User: The target is a CopG-family ribbon-helix-helix protein from Cardiobacterium, possibly just one domain of it: MQQHEFTRMQVRLPEELYAQLKEICEKKRLSLNQYFLEALEQAVRFEKRRNRRLIYNDWNTKHSSAQDFTDDYILRAADGITEFLADHPQYELVNIETRPSGLRLWYTYPIDEYGREVR

The starting design is an 83-residue minibinder: SEEARRAILQARAILRIRSGKYTPEQLKEANDILDNLAKKYRENPTEKTLEAAISAGAAANRYSEDPERLLEIFKRLNELASQ

Modelled complex:
């Protein structure tokens, strides 16, 4: 069980916006606090994605399909991805795609104002 | 049939890649559920068992950094596949 540290703040809302938020929260069965938390988390996530580039790398095996969940070659591909991410802590995993030939890692990395990878 | 196998394999790979976020007990429970989902689909390939397997892959992709939530979803999928 996790304990969360919370901070309290006050915000000023135009009356029309407040009324709209109440209506939205009623339809979604969310409290205003929950709505704010979700919206703020999304805004923070969007900001963190700014100045990042999406790309993929493949870890291929010699077999043409991944039909055995206990097959050692798929586990070796996963270990390769694990090592790659450990070597690049600034990379962010987006998705793992299973392919007949192995695994594809979709990830993001930070870029500078010239589009160059930042380490 | 291939969809179910790929979805389960996807979930296993993600759990292995993200294993540092999980306790050994959480990893065992998650993998045991995946084993059961694969078994249920293999023994009885219905829309229910297919959908449970696909949902496990999707959930792993979305919630891999939240072990408690992922396990909650896996437990529900395990129940649905056992109906």
């Amino acid at each position: 069980m996790q304990q969360h540290e919370f901070t309290r703040m006050q915000v000023r809302l135009p009356e029309e916006l407040y009324a709209q938020l109440k209506e939205i929260c009623e339809k979604k069965r969310l409290s205003l606090n929950q709505y704010f938390l979700e919206a703020l988390e999304q805004a923070v996530r969007f900001e963190k994605r700014r100045n990042r580039r999406l790309i993929y790398n493949d870890w291929n095996t010699k077999h043409s399909s991944a039909q055995d969940f206990t097959d050692d070659y798929i586990l070796r591909a996963a270990d390769g991805i694990t090592e790659f991410l450990a070597d690049h802590p600034q990379y962010e995993l987006v998705n793992i795609e299973t392919r007949p030939s192995g695994l594809r890692l979709w990830y993001t990395y930070p870029i500078d104002e010239y589009g160059r990878e930042v380490r | 049939s291939e969809e179910a196998r790929r979805a389960i394999l996807q979930a296993r790979a993600i759990l292995r890649i993200r294993s540092g976020k999980y306790t050994p007990e959480q990893l065992k429970e998650a993998n045991d559920i995946l084993d059961n989902l694969a078994k249920k689909y293999r023994e009885n390939p219905t829309e229910k068992t297919l959908e449970a397997a696909i949902s496990a892959g999707a959930a792993a992709n979305r919630y891999s950094e939240d072990p408690e939530r992922l396990l909650e979803i896996f437990k529900r999928l395990n129940e649905l596949a056992s109906q």

Where does it sit on the target?

Expert: Binder helix 1 lies across a target helix bearing L75, A78 and I81 and strands bearing L93, I96 and L103. This hydrophobic patch is bordered by polar residues such as the target's D79, N95 and T98. The structures are modelled rather than measured, so read every effect on binding as a prediction.

User: R62E would impair recognition of the target. True?

Expert: Not true; predicted recognition stays about steady. Binder position 62, in helix 3, makes no lasting target contact as arginine or glutamate, which may be why reversing its charge matters little. The starting design remains the parent, the best so far and the basis for the next candidate.

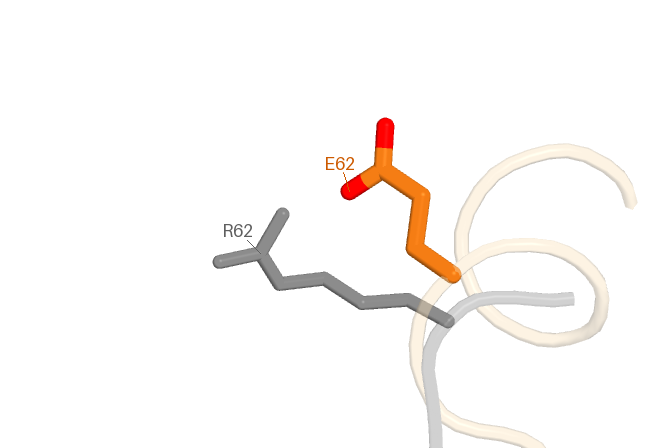
R62E, with the old side chain gray and the new one orange; target residues, blue in close-ups, are too distant to appear here. Each close-up shows one of several predicted models, with close polar atoms joined by dashes; a bond that most other predictions lack is treated as absent in the text.

User: How would A38G change the binder's engagement with the target?

Expert: It leaves modelled engagement essentially unchanged. Neither residue at this helix 2 position holds a target contact. Elsewhere, binder L9 loses its packing against target F69, apparently at little cost. The parent keeps A38.

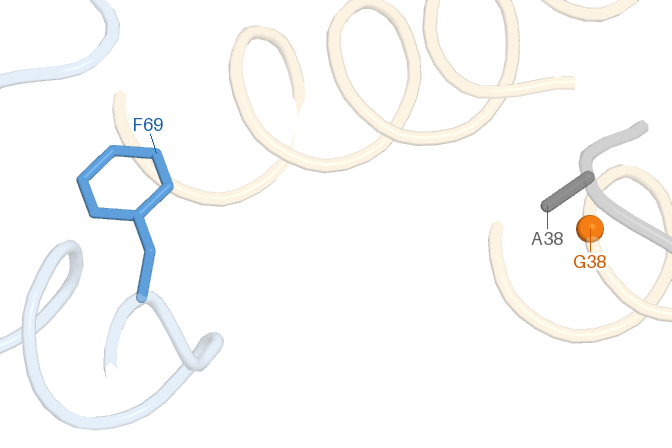
A38G, shown with target F69.

User: Quick sanity check on I17L+N61H: gain, loss, or wash?

Expert: A predicted loss, so the parent stands. In the parent, I17 on helix 1 nestles among target A78, I81 and I96, while N61 on helix 3 hydrogen-bonds to target N95. The candidate cannot be placed reliably. Leucine's different branching or histidine's bulkier ring might spoil the fit, but their effects cannot be separated.

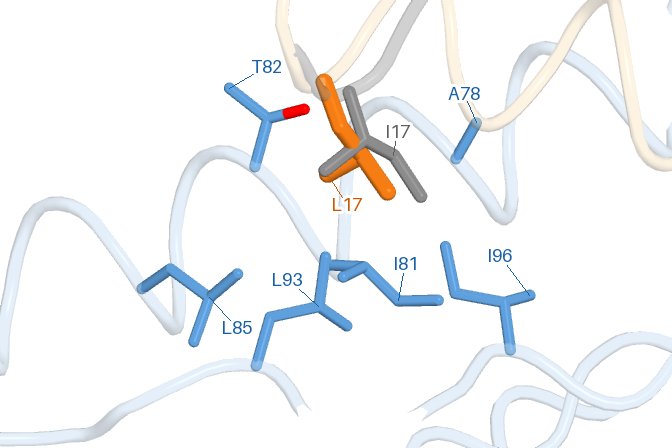
I17L among target A78, I81, T82, L85, L93 and I96.

User: Is the I14V variant a stronger or weaker binder than the parent?

Expert: Stronger, by prediction, and it becomes the parent. Valine keeps isoleucine's branched shape with one carbon fewer, and still rests against target I96 from helix 1. Binder Q10 loses its hydrogen bond to the backbone of that same residue, so the contacts do not readily explain the gain.

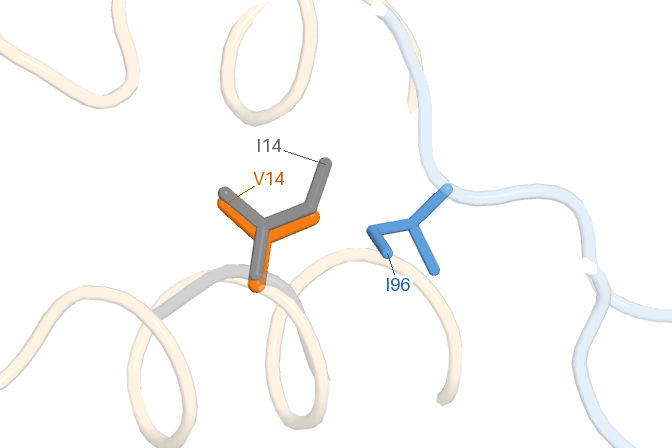
I14V beside target I96.

User: Does R6H favour binding or disfavour it?

Expert: It is predicted to disfavour it. R6 on binder helix 1 lies against target P100, whereas histidine only grazes target T98. The shorter side chain probably lacks the reach, and new packing between binder R16 and target D79 does not seem to compensate. R6 stays.

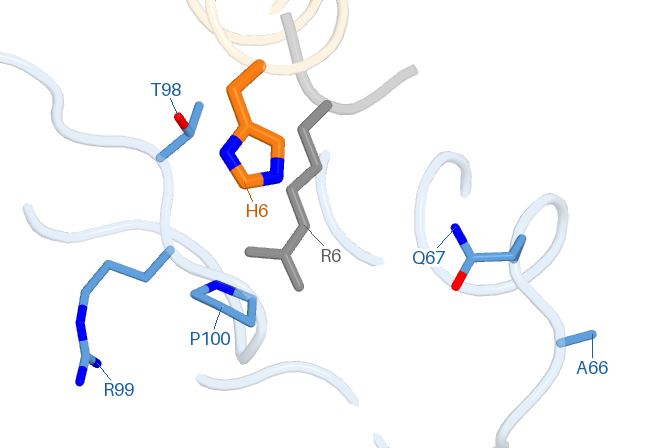
R6H with target A66, Q67, T98, R99 and P100.

User: R5L+N61K would impair recognition of the target. True?

Expert: True, predicted recognition is severely impaired, and the pair is dropped. The parent's R5, on helix 1, leans on target F69, and its N61 now hydrogen-bonds to both target N95 and the I96 backbone. No dependable pose emerges for the candidate. Lysine may be a poor replacement for a short amide that both donates and accepts hydrogen bonds, though R5L could also be responsible.

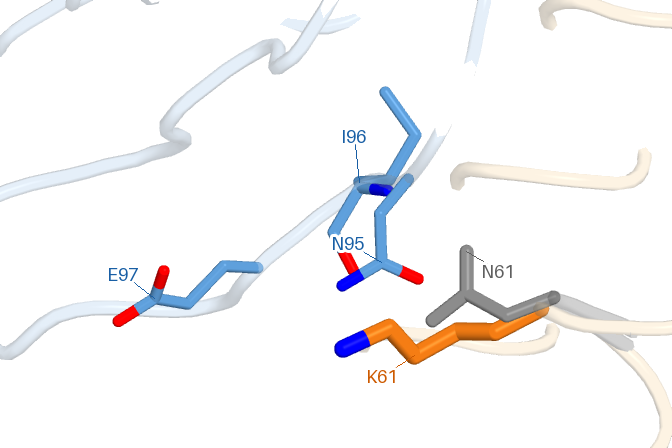
N61K laid onto the earlier design's pose, near target N95, I96 and E97.

User: How would R6E+R16E change the binder's engagement with the target?

Expert: It greatly weakens predicted engagement, so both helix 1 arginines stay. In the parent, R6 touches target P100, while R16 lies along target L75 and A78 and forms a salt bridge with D79. The candidate's placement is uncertain. Glutamate at 16 would plausibly repel that aspartate, but this pair does not isolate the effect.

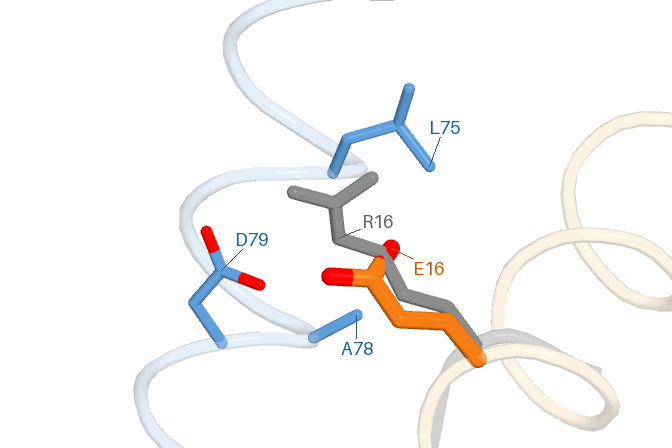
R16E with target L75, A78 and D79.

User: Quick check on E2D+L9Y: gain, loss, or wash?

Expert: A computed loss, and neither is kept. Both sit in binder helix 1, where position 2 has no stable target contact either way. The parent's L9 fits against target D71 and I74, while tyrosine meets F69 instead. The ring may be too large for leucine's spot, although a contribution from E2D cannot be excluded.

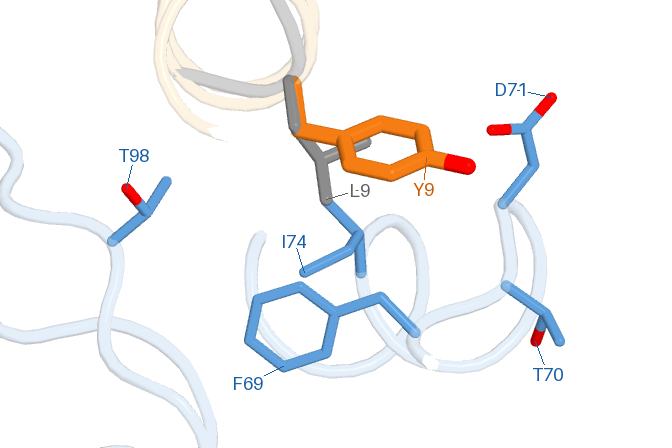
L9Y, with the old binder laid onto the new pose, near target F69, T70, D71, I74 and T98.

User: Is the R18Q variant a stronger or weaker binder than the parent?

Expert: Weaker, in the prediction. R18 on binder helix 1 rests on target L93, which glutamine hardly reaches. Arginine's long side chain offers packing surface as well as charge, and shortening it probably leaves that leucine less covered. The parent retains R18.

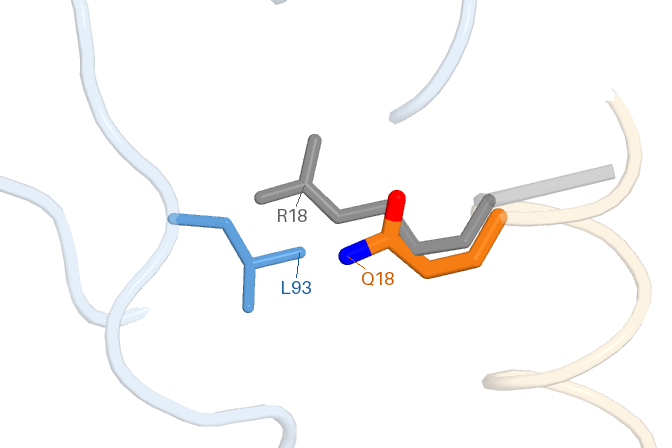
R18Q beside target L93.

User: Does R18K+N61Q favour binding or disfavour it?

Expert: It disfavours it in the model, so the parent is unchanged. Binder K18 still meets target L93, and Q61 keeps the hydrogen bonds to target N95 and the I96 backbone while adding packing against I96. Binder Q10 regains its bond to that backbone and binder R69 pairs with target E38, though binder R6 leaves target P100. These contacts offer no clear reason for the decline.

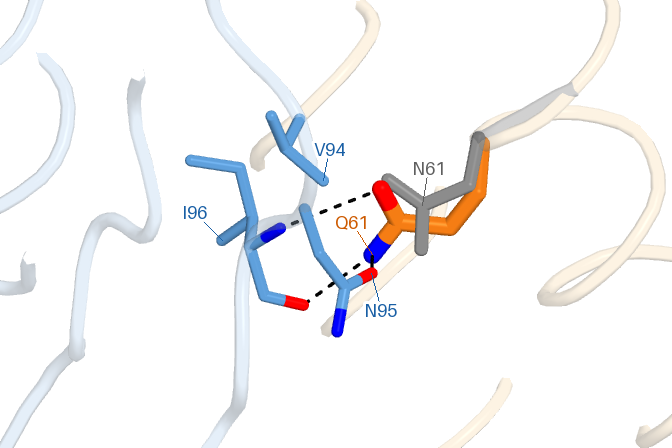
N61Q, with the old binder laid onto the new pose, near target V94, N95 and I96.

User: Q10E+L80E would impair recognition of the target. True?

Expert: Not true; recognition is predicted to improve, and both substitutions join I14V in the parent. On binder helix 1, Q10 only packs against target T98, whereas E10 also reaches E97 and hydrogen-bonds to the T98 backbone. Carboxylates are good acceptors for backbone NH groups, which may help. Position 80 on helix 4 has no persistent target contact before or after, but could contribute indirectly. The gain comes despite binder R6 and R18 letting go of target P100 and L93.

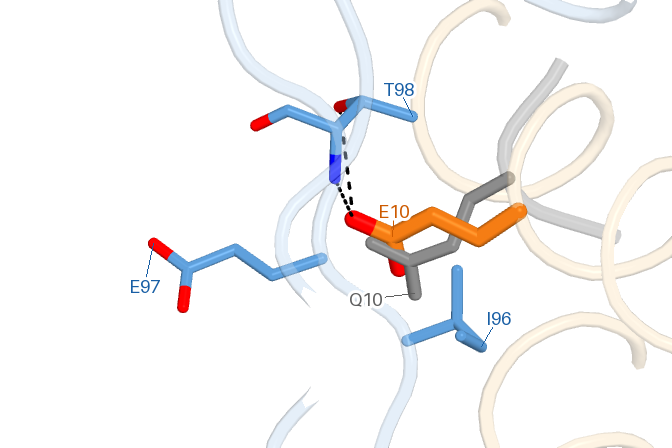
Q10E with target I96, E97 and T98.

User: How would R62E change engagement on this parent?

Expert: Expected engagement stays about the same. Here E62 on binder helix 3 hydrogen-bonds to target Q42 and forms a salt bridge with R45, where R62 has no consistent partner. The cost of taking water away from these polar groups may cancel the benefit. R62 remains.

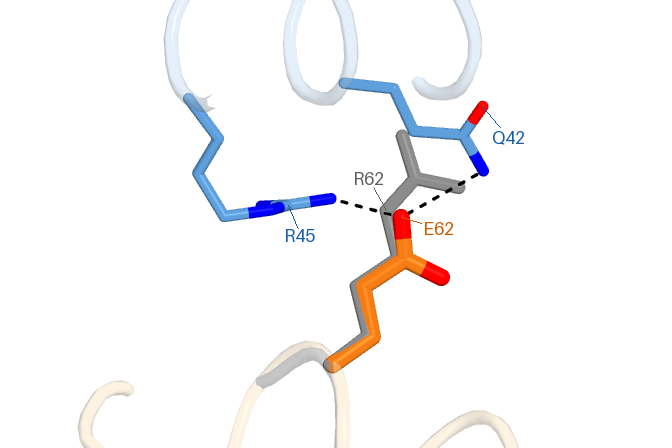
R62E, with the old binder laid onto the new pose, near target Q42 and R45.

User: Sanity check on R5V+I17M: gain, loss, or wash?

Expert: A modelled loss, and neither carries forward. Binder R5 now forms a salt bridge with target D71, which valine trades for packing against A66, D68 and F69. M17 keeps isoleucine's partners, target A78, I81 and I96. Along helix 1, binder R6 and I8 gain contacts, while L9 loses target L75 and R16 loses target A78. The missing charge pair or methionine's flexibility could be the cost.

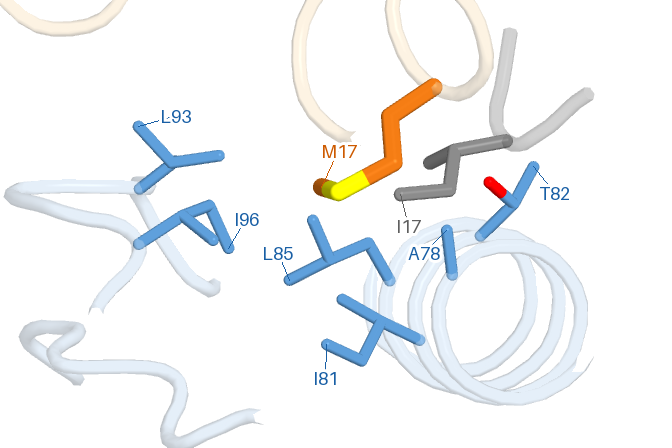
I17M among target A78, I81, T82, L85, L93 and I96.

User: Is the I17D variant a stronger or weaker binder than the parent?

Expert: Far weaker, by prediction, so I17 stays. Isoleucine occupies the hydrophobic patch of target A78, I81 and I96, and with aspartate the binder finds no convincing placement. Burying a short, charged side chain there would probably sacrifice packing and strip water from the carboxylate with nothing in return.

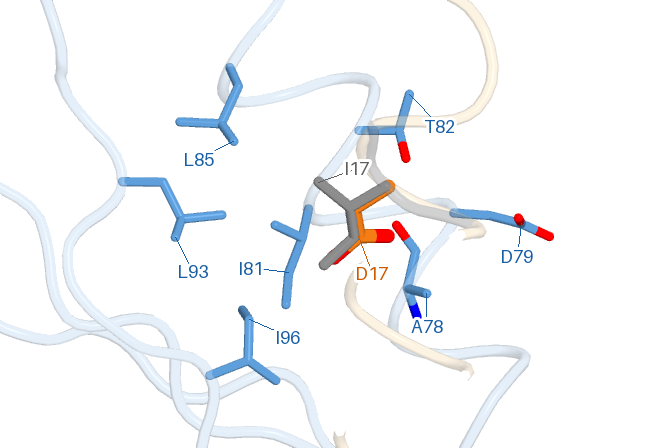
I17D laid onto the earlier design's pose, among target A78, D79, I81, T82, L85, L93 and I96.

User: Does G57K favour binding or disfavour it?

Expert: It strongly favours predicted binding, and this candidate becomes the parent. Glycine at this helix 3 position makes no sustained target contact, while lysine hydrogen-bonds to target N95 and the I96 backbone. Binder N61 gives up its own bond to that backbone and settles against target V94, and binder I17 adds target L93. Lysine's length and terminal amine seem well suited to reaching acceptors along the strand.

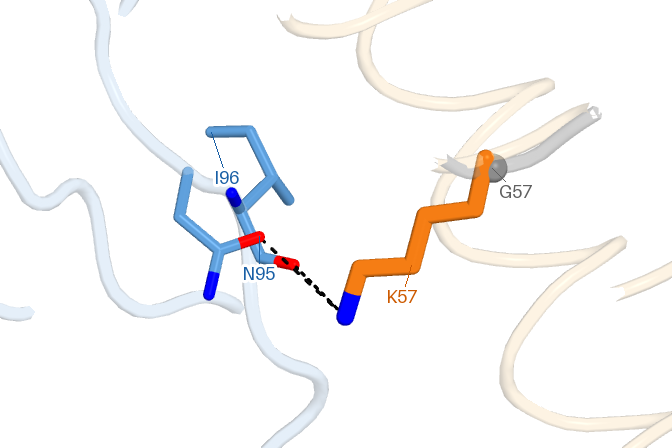
G57K, with the old binder laid onto the new pose, near target N95 and I96.

User: A13G+E68Y would impair recognition of the target. True?

Expert: True, computed recognition falls sharply, and the parent stands. Its A13, on helix 1, sits against target L103, while E68 on helix 4 has no regular target partner. The candidate has no trustworthy pose. Glycine removes the contacting methyl group and may loosen the helix, but E68Y could share the blame.

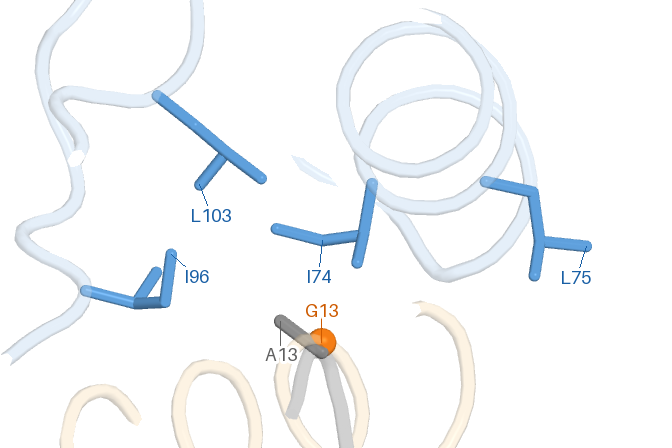
A13G with target I74, L75, I96 and L103.

User: How would L9M change the binder's engagement with the target?

Expert: It weakens predicted engagement, so L9 is kept. Leucine touches target D71, L75 and T98, whereas methionine touches I74 and T98. Its helix 1 neighbours lose contacts too: R5 its salt bridge with target D71, and R12 and A13 their packing against target L75 and L103. The longer, unbranched side chain may shift how the helix sits.

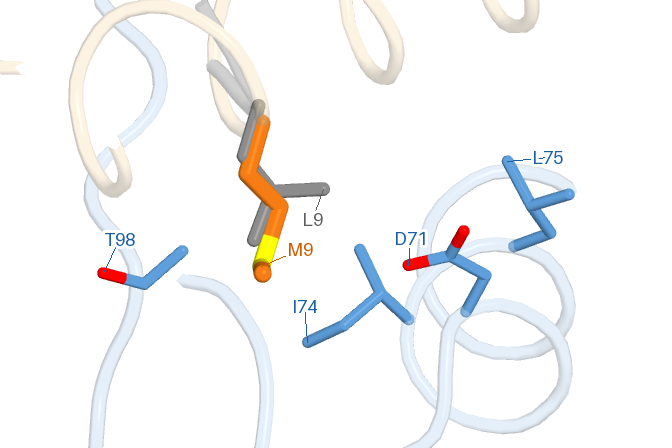
L9M with target D71, I74, L75 and T98.

User: Which design comes out best overall?

Expert: The one carrying Q10E+I14V+G57K+L80E, which has a confidently modelled interface and is predicted to bind far better than the start: SEEARRAILEARAVLRIRSGKYTPEQLKEANDILDNLAKKYRENPTEKTLEAAISAKAAANRYSEDPERLLEIFKRLNEEASQ

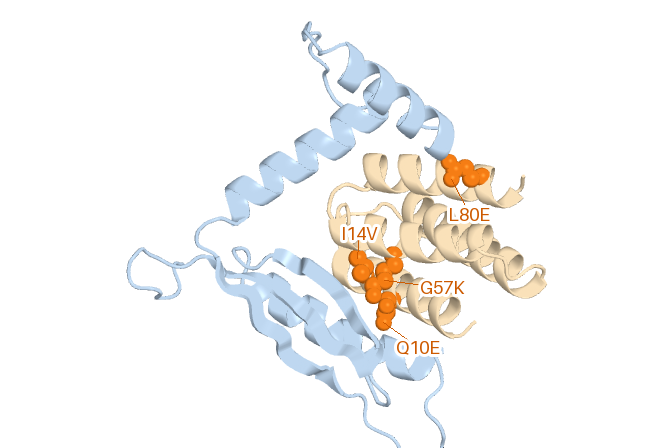
The whole final complex, with the target pale blue, the binder pale orange and side chains that differ from the start as orange spheres.

User: What does this target want from a binder?

Expert: The predictions favour compact hydrophobic side chains along binder helix 1: L9 against target L75, A13 against L103, V14 against I96, and I17 among A78, I81, L93 and I96. Flanking them, binder R5 and R16 supply positive charges for target D71 and D79.

They also favour hydrogen bonds along the target strand. Binder R6 and E10 engage T98, N61 engages N95, and K57, a long donor with the largest predicted gain, reaches N95 and the I96 backbone. On binder helix 4, R69 and R76 pair with target E41 and E38, though no candidate tests their importance.

The predictions argue against aspartate at binder position 17, methionine at 9, histidine at 6 and glutamine at 18. Replacing R5 or N61, reversing R16's charge, or introducing Y9, G13, L17 or M17 also looks unfavourable, but that evidence comes only from paired substitutions. Positions 38 and 62 tolerate the changes tried, and added contacts alone do not ensure better predicted binding.